The target is a phage tail protein, or possibly one domain of it.

Target sequence: MATTKTLITNGTISFELNTEVAKVEMFRIAQAAGFTGGKTSFMNLLNGKVKATNGFTLVEQVVVDKAVVAKTADKVGMLKDLGHDIHVVEANTETYGTIVTEKGRVQLNPLNNGTFSVMVFPKKGYANDDIVKAAGGEAKSQYVKMGKLSASEVQSLVTDLN

Starting minibinder: MNEYLEVVKQFLSPGSREVAEEVFRMVEEEVKDPELKERLFRKLFREVLELVRDAREEDPDSSVSPYELLKVLRDVVIEEIKKQ

The predicted pose of the binder on its target:
Amino acid sequence: MATTKTLITNGTISFELNTEVAKVEMFRIAQAAGFTGGKTSFMNLLNGKVKATNGFTLVEQVVVDKAVVAKTADKVGMLKDLGHDIHVVEANTETYGTIVTEKGRVQLNPLNNGTFSVMVFPKKGYANDDIVKAAGGEAKSQYVKMGKLSASEVQSLVTDLN
Amino acid sequence: MNEYLEVVKQFLSPGSREVAEEVFRMVEEEVKDPELKERLFRKLFREVLELVRDAREEDPDSSVSPYELLKVLRDVVIEEIKKQ
């Protein structure tokens, strides 16, 4: 069985249209997340007078029962197949792994399409720029985003970071 | 109730929620300047959301470890305070 929710989202943050958070606080939080319009523009979005403004949109999201989505990829198997004494966490709906290398901790999130979302967190003594020099990627404030990688690309990354 | 914290908790595992709660509580208790406190909460909020987005790549089952989250959030607070 599927249900629907009405959301306000900019692709990064979403608000369900509920009353647990006051609408003034929703506006303040939206501003922190990049909403550049005024309070009136934001309220017009919340009340449905407009469907999109200032990078936020009002969308309807279909919520599918968990039993229907249980046929996702074997994420634990994907992680274990990488080797490297990977530390695997499987809890609730979360599955991820961490491979420790000389230069950084490689966090791997297996995706439903069979690839990995990969981030590298530098170890003490290394900076983001050292990771980028060794293995590429996009330096963020506190980590390096490697993006979506195949298993073979992950193996190359681990080699580059040792 | 810290509204930034309540929103970020929606995206975090139980262990990571505890990390976020601890860091936000530390800022609430230790930072006296209201303007700096609000800047810190907004910056912590943005860092969590960016980190979660990068971890997920639009796959809702992906997550970030509590260990990495703690390091990220602590470093954000230290860097912002040093700008004083």
């Amino acid at each position: 069985m599927a249900t629907t929710k009405t959301l306000i989202t900019n692709g990064t943050i979403s608000f369900e249209l509920n009353t647990e958070v006051a609408k003034v606080e929703m506006f303040r939080i939206a501003q922190a997340a990049g909403f550049t319009g005024g309070k009136t523009s934001f309220m017009n979005l919340l009340n449905g007078k407009v469907k999109a403004t200032n990078g936020f949109t009002l969308v309807e999201q279909v919520v599918v029962d968990k039993a229907v989505v249980a046929k996702t990829a074997d994420k634990v198997g994907m992680l274990k197949d990488l080797g490297h004494d990977i530390h695997v966490v499987e809890a609730n709906t979360e599955t991820y792994g961490t491979i420790v290398t000389e230069k950084g901790r490689v966090q791997l999130n297996p995706l439903n399409n069979g690839t990995f979302s990969v981030m590298v967190f530098p170890k003490k003594g290394y900076a983001n720029d050292d990771i980028v020099k060794a293995a590429g990627g996009e330096a963020k404030s506190q980590y390096v985003k490697m993006g979506k990688l195949s298993a073979s690309e992950v193996q190359s990354l681990v080699t580059d970071l040792n | 109730m810290n509204e930034y914290l309540e929103v970020v908790k929606q995206f975090l595992s139980p262990g990571s929620r505890e990390v976020a709660e601890e860091v936000f509580r530390m800022v609430e208790e230790e930072v006296k300047d209201p303007e700096l406190k609000e800047r810190l909460f907004r910056k912590l909020f943005r860092e969590v959301l960016e980190l979660v987005r990068d971890a997920r790549e639009e796959d809702p089952d992906s997550s970030v470890s509590p260990y990495e989250l703690l390091k990220v959030l602590r470093d954000v607070v230290i860097e912002e305070i040093k700008k004083q």

All structures and binding effects described here are computed predictions; none come from measurements.

## Candidate 1

Consider p.Glu3Asp/p.Asp59Lys. The pair is predicted to hurt binding relative to the starting design, which serves as the template. There, binder Glu3 forms a salt bridge with target Arg28, and loop residue Asp59 forms one with target Lys75. Shortening the first and reversing the charge of the second could disturb both, but the candidate yields no reliable pose to check.

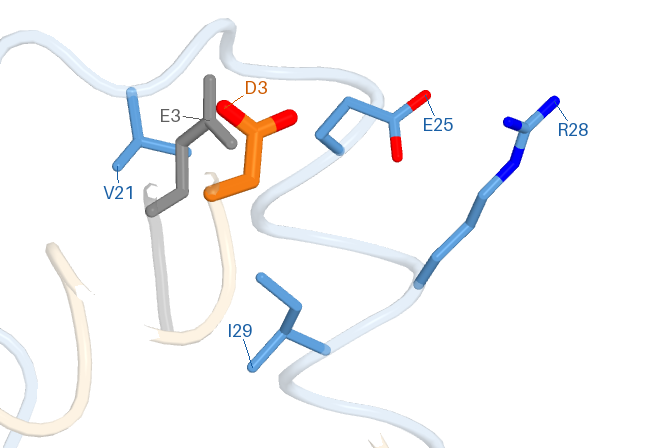
The p.Glu3Asp change near target Glu25, Arg28 and Ile29, with the old side chain gray, the new one orange and target residues blue. Only one of the repeated predictions is pictured each time, with dashes for its possible hydrogen bonds; only those that persist from model to model count as bonds in the text.

## Candidate 2

With p.Ser62Tyr, the design is likely a poorer binder than the template. The small loop serine rests against target Asn109. An aromatic ring may be too bulky here, although the new pose is too uncertain to tell.

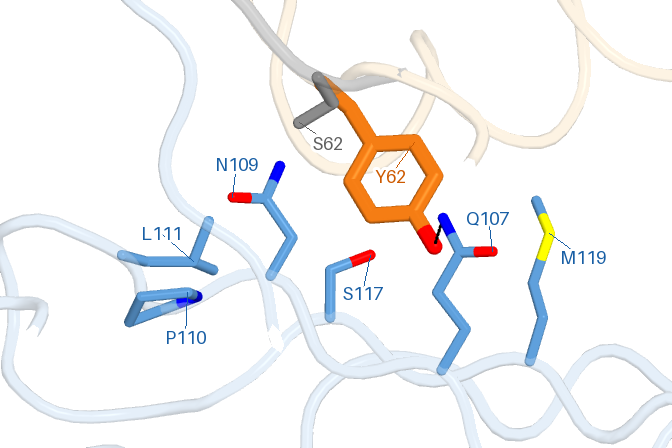
The p.Ser62Tyr change near target Gln107, Asn109 and Leu111.

## Candidate 3

Note p.Arg46Glu/p.Ser62Tyr, which weakens predicted affinity. In the template, Arg46 of helix 3 donates a hydrogen bond to the backbone of target Ala32. Again no dependable pose emerges, and since Tyr62 alone does the same, little can be concluded about Glu46.

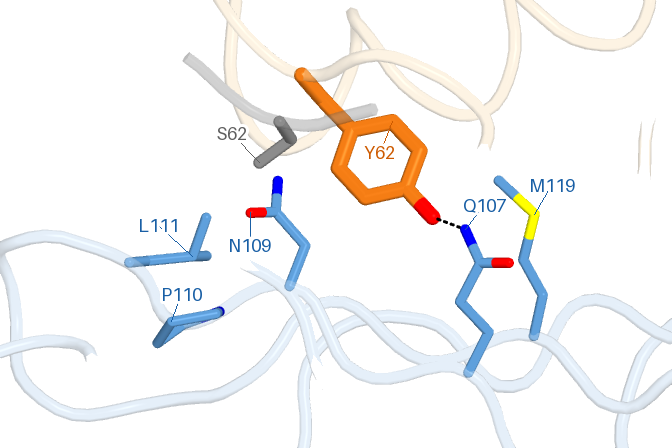
The p.Ser62Tyr change beside target Asn109, Pro110 and Met119.

## Candidate 4

The p.Glu58Asp/p.Lys71Glu variant is modelled to bind far more strongly than the template. In helix 3, Glu58 has no stable partner, whereas the shorter Asp58 rests on target Leu111. Position 71 in helix 4 goes from grazing target Pro122 to grazing Arg105, where a negative charge may be more welcome. Binder residues 54 and 55 lose backbone hydrogen bonds to target Ser117. These contacts hardly explain so large a gain. Both changes enter the template.

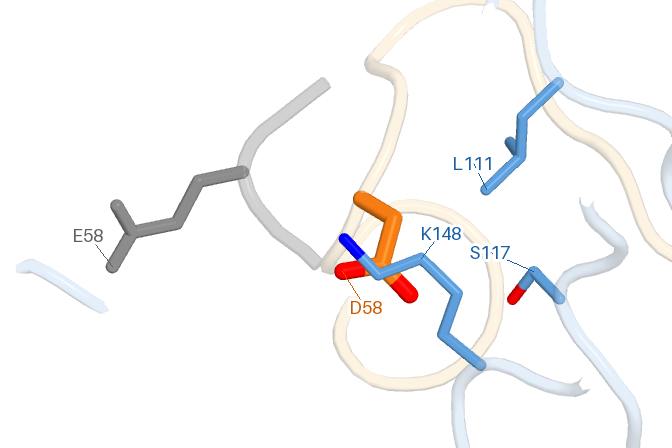
The p.Glu58Asp change near target Leu111, Ser117 and Lys148, with the old binder laid onto the new pose.

## Candidate 5

With p.Arg42Val/p.Asp59Ser, the predicted interaction is undermined. Binder Arg42 lies against target Ala32, which the short valine scarcely reaches. Neutral Ser59 cannot keep the salt bridge to target Lys75. Either loss could account for the result.

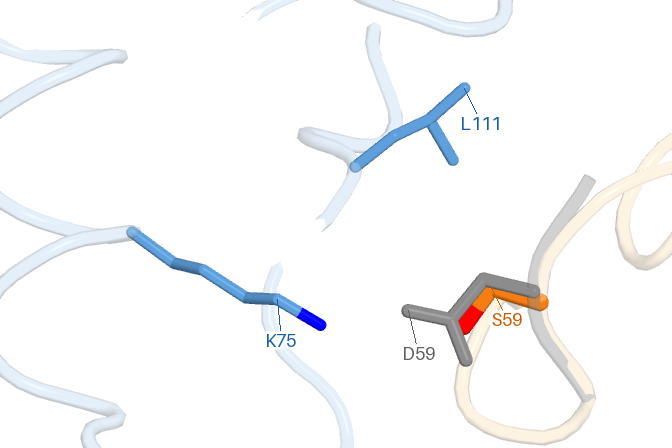
The p.Asp59Ser change near target Lys75 and Leu111.

## Candidate 6

Prediction places p.Asp58Asn/p.Asp75Glu about level with the template, which is retained. Binder Asn58 keeps the contact with target Leu111 and adds Lys148, while position 75 only brushes target Gln142 either way. At this stage, size may matter more than charge at position 58.

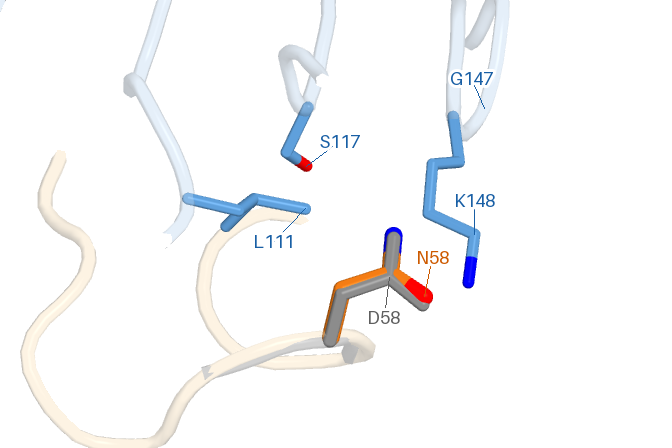
The p.Asp58Asn change near target Leu111, Ser117 and Lys148.

## Candidate 7

Consider p.Glu38Leu/p.Asp54Gln. The pair is predicted to hurt binding severely. Binder Glu38 pairs with target Arg28, while Asp54 pairs with target Lys140 and Lys145 and hydrogen-bonds to Tyr143. In a different pose, Leu38 has no steady partner and Gln54 has only a backbone hydrogen bond to target Lys148. The lost salt bridges probably help position helix 3, though the two changes cannot be separated.

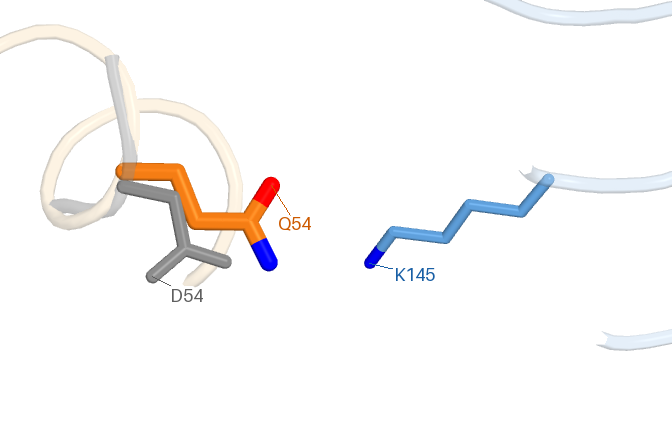
The p.Asp54Gln change near target Lys145, with the old binder laid onto the new pose.

## Candidate 8

With p.Ala55Arg/p.Glu68Pro, the design is likely a better binder than the template. Where Ala55 hardly meets the target, the long Arg55 lies along target Met119 and hydrogen-bonds to Asn109. Pro68 gives up a salt bridge with target Arg105 but sets its ring against Gln107 and Phe121. Fuller coverage of these target strands may outweigh the lost charge pair. Both changes are carried forward.

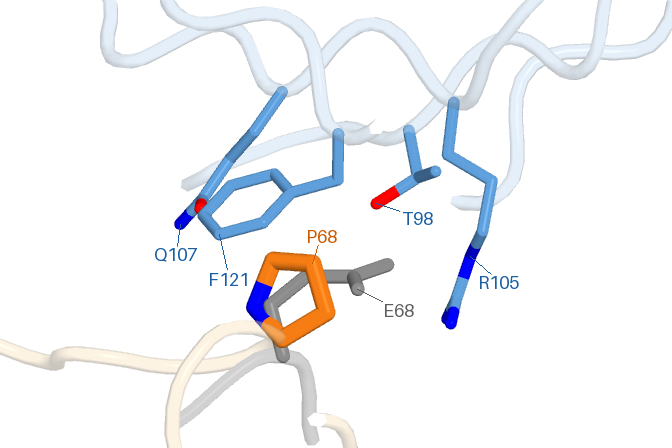
The p.Glu68Pro change near target Arg105, Gln107 and Phe121.

## Candidate 9

Note p.Lys43Tyr/p.Asp58Tyr, which weakens predicted affinity. Binder Tyr43 gains a hydrogen bond to target Gln142, while binder Glu47 loses its own. Tyr58 touches more of the target, including Leu111 and Gly147, but lacks the hydrogen bond that Asp58 now makes to target Ser117. Added bulk may be a poor substitute for a well-placed polar group.

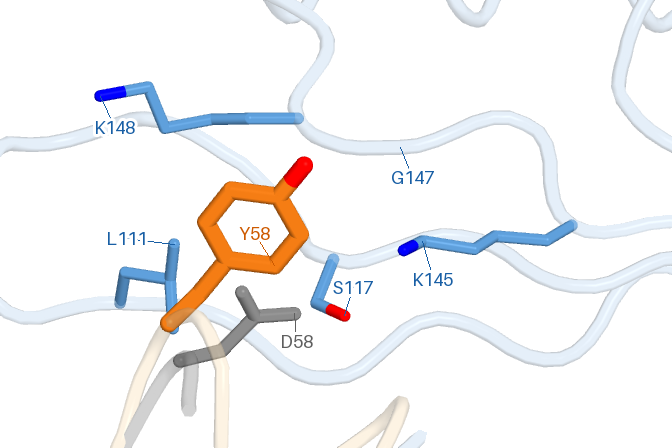
The p.Asp58Tyr change near target Leu111, Ser117, Gly147 and Lys148.

## Candidate 10

The p.Glu3Asp/p.Pro60Leu variant is modelled to bind far less strongly than the template. The shorter Asp3 loses the contacts of helix 1 residue Glu3 with target Glu25, Arg28 and Ile29. Leu60 gains contact with target Asn109 and Leu111, but removing proline may loosen the binder's loop. Either effect could contribute.

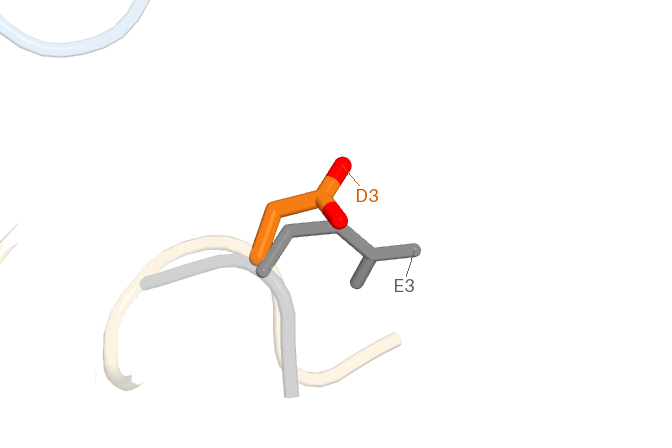
The p.Glu3Asp change, with the old binder laid onto the new pose and no target residue near enough to draw.

## Candidate 11

Due to p.Ser65Ala, the predicted interaction is reinforced. This loop residue stays against target Tyr96 but loses a backbone hydrogen bond to Glu94. Elsewhere, binder Arg55 gains hydrogen bonds to target Ser117. A methyl group may suit the aromatic neighbor better than a hydroxyl and let the interface settle. Ala65 joins the template.

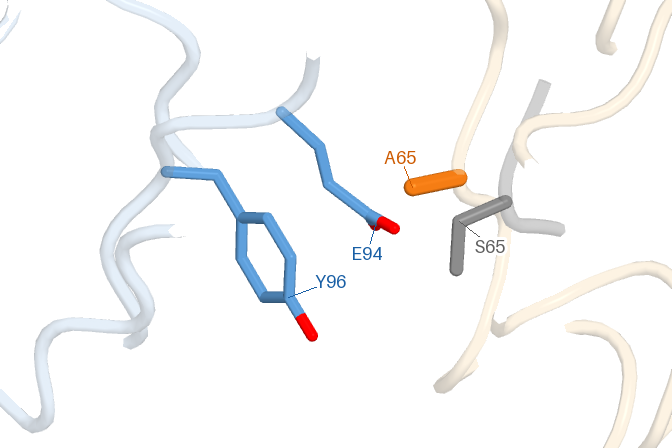
The p.Ser65Ala change near target Glu94 and Tyr96.

## Candidate 12

Prediction places p.Arg46Val about level with the template, so it is not adopted. Binder Arg46 touches target Ala32 and hydrogen-bonds to its backbone, whereas valine makes no lasting contact. That bond appears dispensable, perhaps because water can replace it.

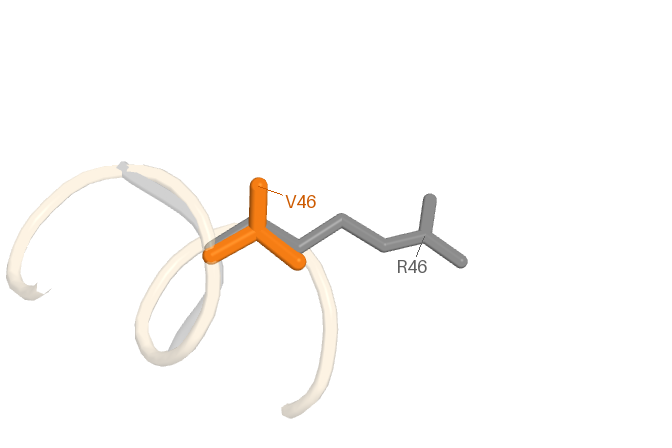
The p.Arg46Val change, with the old binder laid onto the new pose and no target residue near enough to draw.

## Candidate 13

Consider p.Glu3Asn/p.Glu50Lys. The pair is predicted to hurt binding greatly. Asn3 keeps target Ile29 but loses Val21 and Glu25. Binder Glu50 lies against target Lys140 and hydrogen-bonds to Ser141 and Tyr143, whereas Lys50 only skims this loop. Repulsion from Lys140 is plausible, though the shorter residue 3 may share the blame.

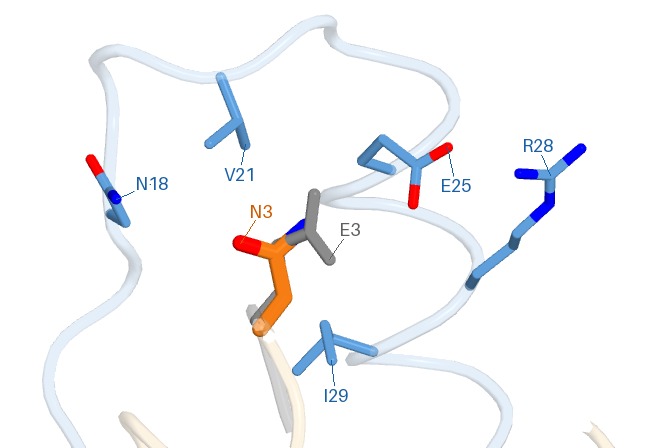
The p.Glu3Asn change near target Val21, Glu25 and Ile29.

## Candidate 14

With p.Phe11Gln/p.Leu51Tyr, the design is likely a better binder than the template. Position 11 in helix 1 only grazes target Ser14 before and after. Tyr51 in helix 3 keeps leucine's contacts with target Met119 and Tyr143, loses Phe121 and adds a hydrogen bond to Gln107. The pair does not reveal which change matters, and both are carried forward.

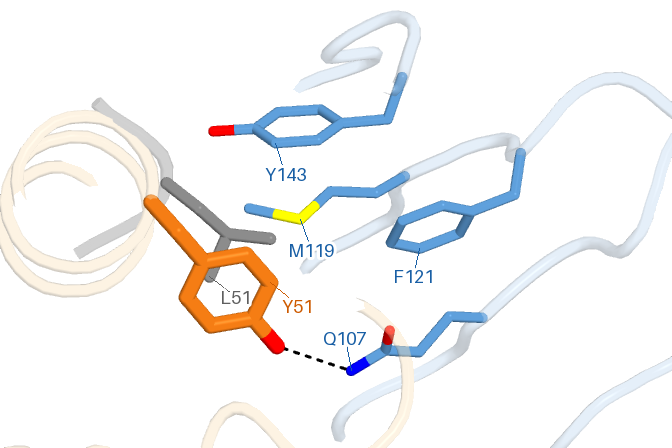
The p.Leu51Tyr change near target Gln107, Met119, Phe121 and Tyr143.

## Candidate 15

Note p.Arg42His/p.Glu50Ile, which weakens predicted affinity. Binder His42 still rests on target Ala32. Ile50 contacts target Ile13 in place of Lys140 and Ser141, and its side chain cannot hydrogen-bond. As with Lys50, losing hold of that target loop is a plausible cause.

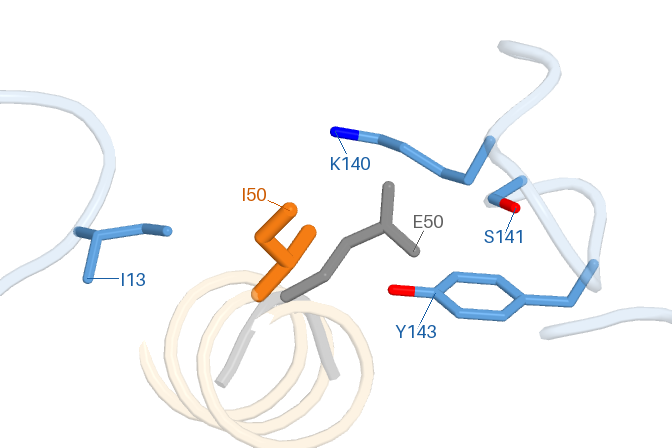
The p.Glu50Ile change near target Ile13, Lys140 and Ser141.

## Candidate 16

The p.Tyr67Trp variant is modelled to bind about as strongly as the template, which stays. Either aromatic side chain on helix 4 lies against target Tyr96, and the larger ring finds no further partner.

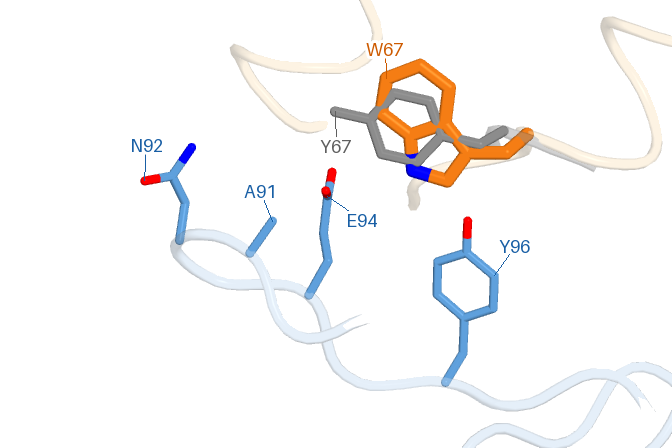
The p.Tyr67Trp change near target Glu94 and Tyr96.

## Candidate 17

With p.Tyr51Leu, the predicted interaction is essentially undisturbed, and the template keeps Tyr51. Leucine loses the hydrogen bond to target Gln107 but still covers Met119 and Tyr143, so nonpolar contact seems sufficient. This reversion suggests that Gln11 contributes to the gain in candidate 14, although its contacts do not show how.

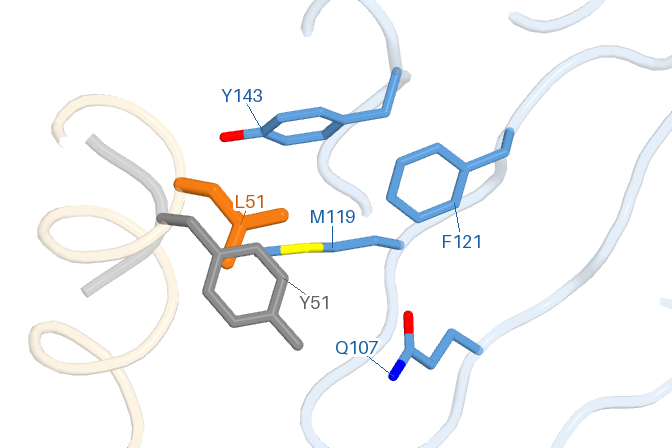
The p.Tyr51Leu change near target Gln107, Met119 and Tyr143.

## Candidate 18

Prediction places p.Arg42Leu/p.Val64Gln below the template. Binder Leu42 maintains contact with target Ala32. In the loop, Val64 just reaches target Glu94, while Gln64 lies against Glu94 and Tyr96 and hydrogen-bonds to Asn109. These gains do not explain the decline, but contacts lost elsewhere, including binder Val7 with target Ile29, may reflect a less favorable fit.

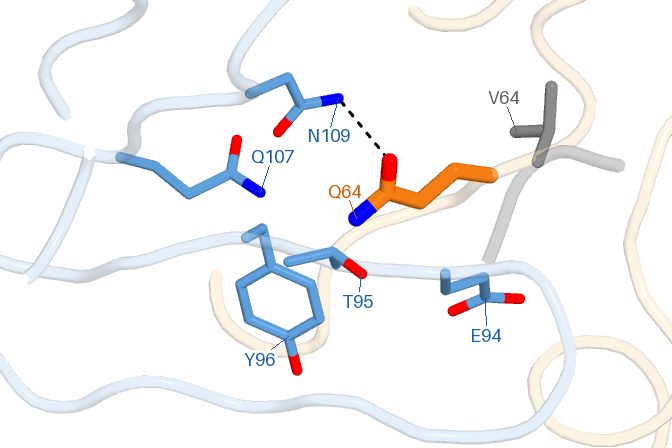
The p.Val64Gln change near target Glu94, Tyr96 and Asn109.

## What the target wants

The best design is candidate 14, which has a confidently modelled interface and is predicted to bind far better than the start. It carries p.Phe11Gln/p.Leu51Tyr/p.Ala55Arg/p.Glu58Asp/p.Ser65Ala/p.Glu68Pro/p.Lys71Glu.

Final sequence: MNEYLEVVKQQLSPGSREVAEEVFRMVEEEVKDPELKERLFRKLFREVLEYVRDRREDDPDSSVAPYPLLEVLRDVVIEEIKKQ

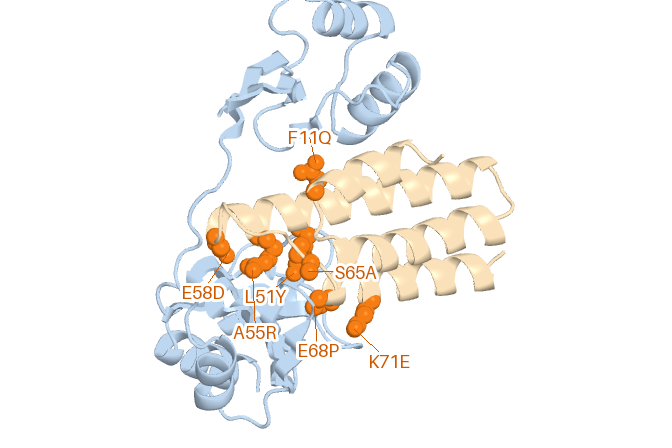
The final complex, with the target pale blue, the binder pale orange and side chains that differ from the start shown as orange spheres.

The predictions favor acidic binder residues facing the target's basic ones: Glu3 and Glu38 at Arg28, Glu50 and Asp54 near Lys140, and Glu57 and Asp58 at Lys145. Nonpolar contact comes from binder Tyr4, Val7, Phe45 and Leu49 on target Ile13, Ile29 and Ala32, and from leucine or tyrosine at 51 on target Met119 and Tyr143.

Across the target's strands, the models favor Ala65 in the binder's loop, a compact polar residue at 58, and Arg55 together with Pro68. Binder position 67 accepts tyrosine or tryptophan against target Tyr96, and position 46 tolerates valine.

The predictions argue against tyrosine at binder position 62. They also discourage shortening Glu3, placing tyrosine at 58, or replacing Glu38, Arg42, Glu50, Asp54 or Asp59, although that evidence comes only from paired changes.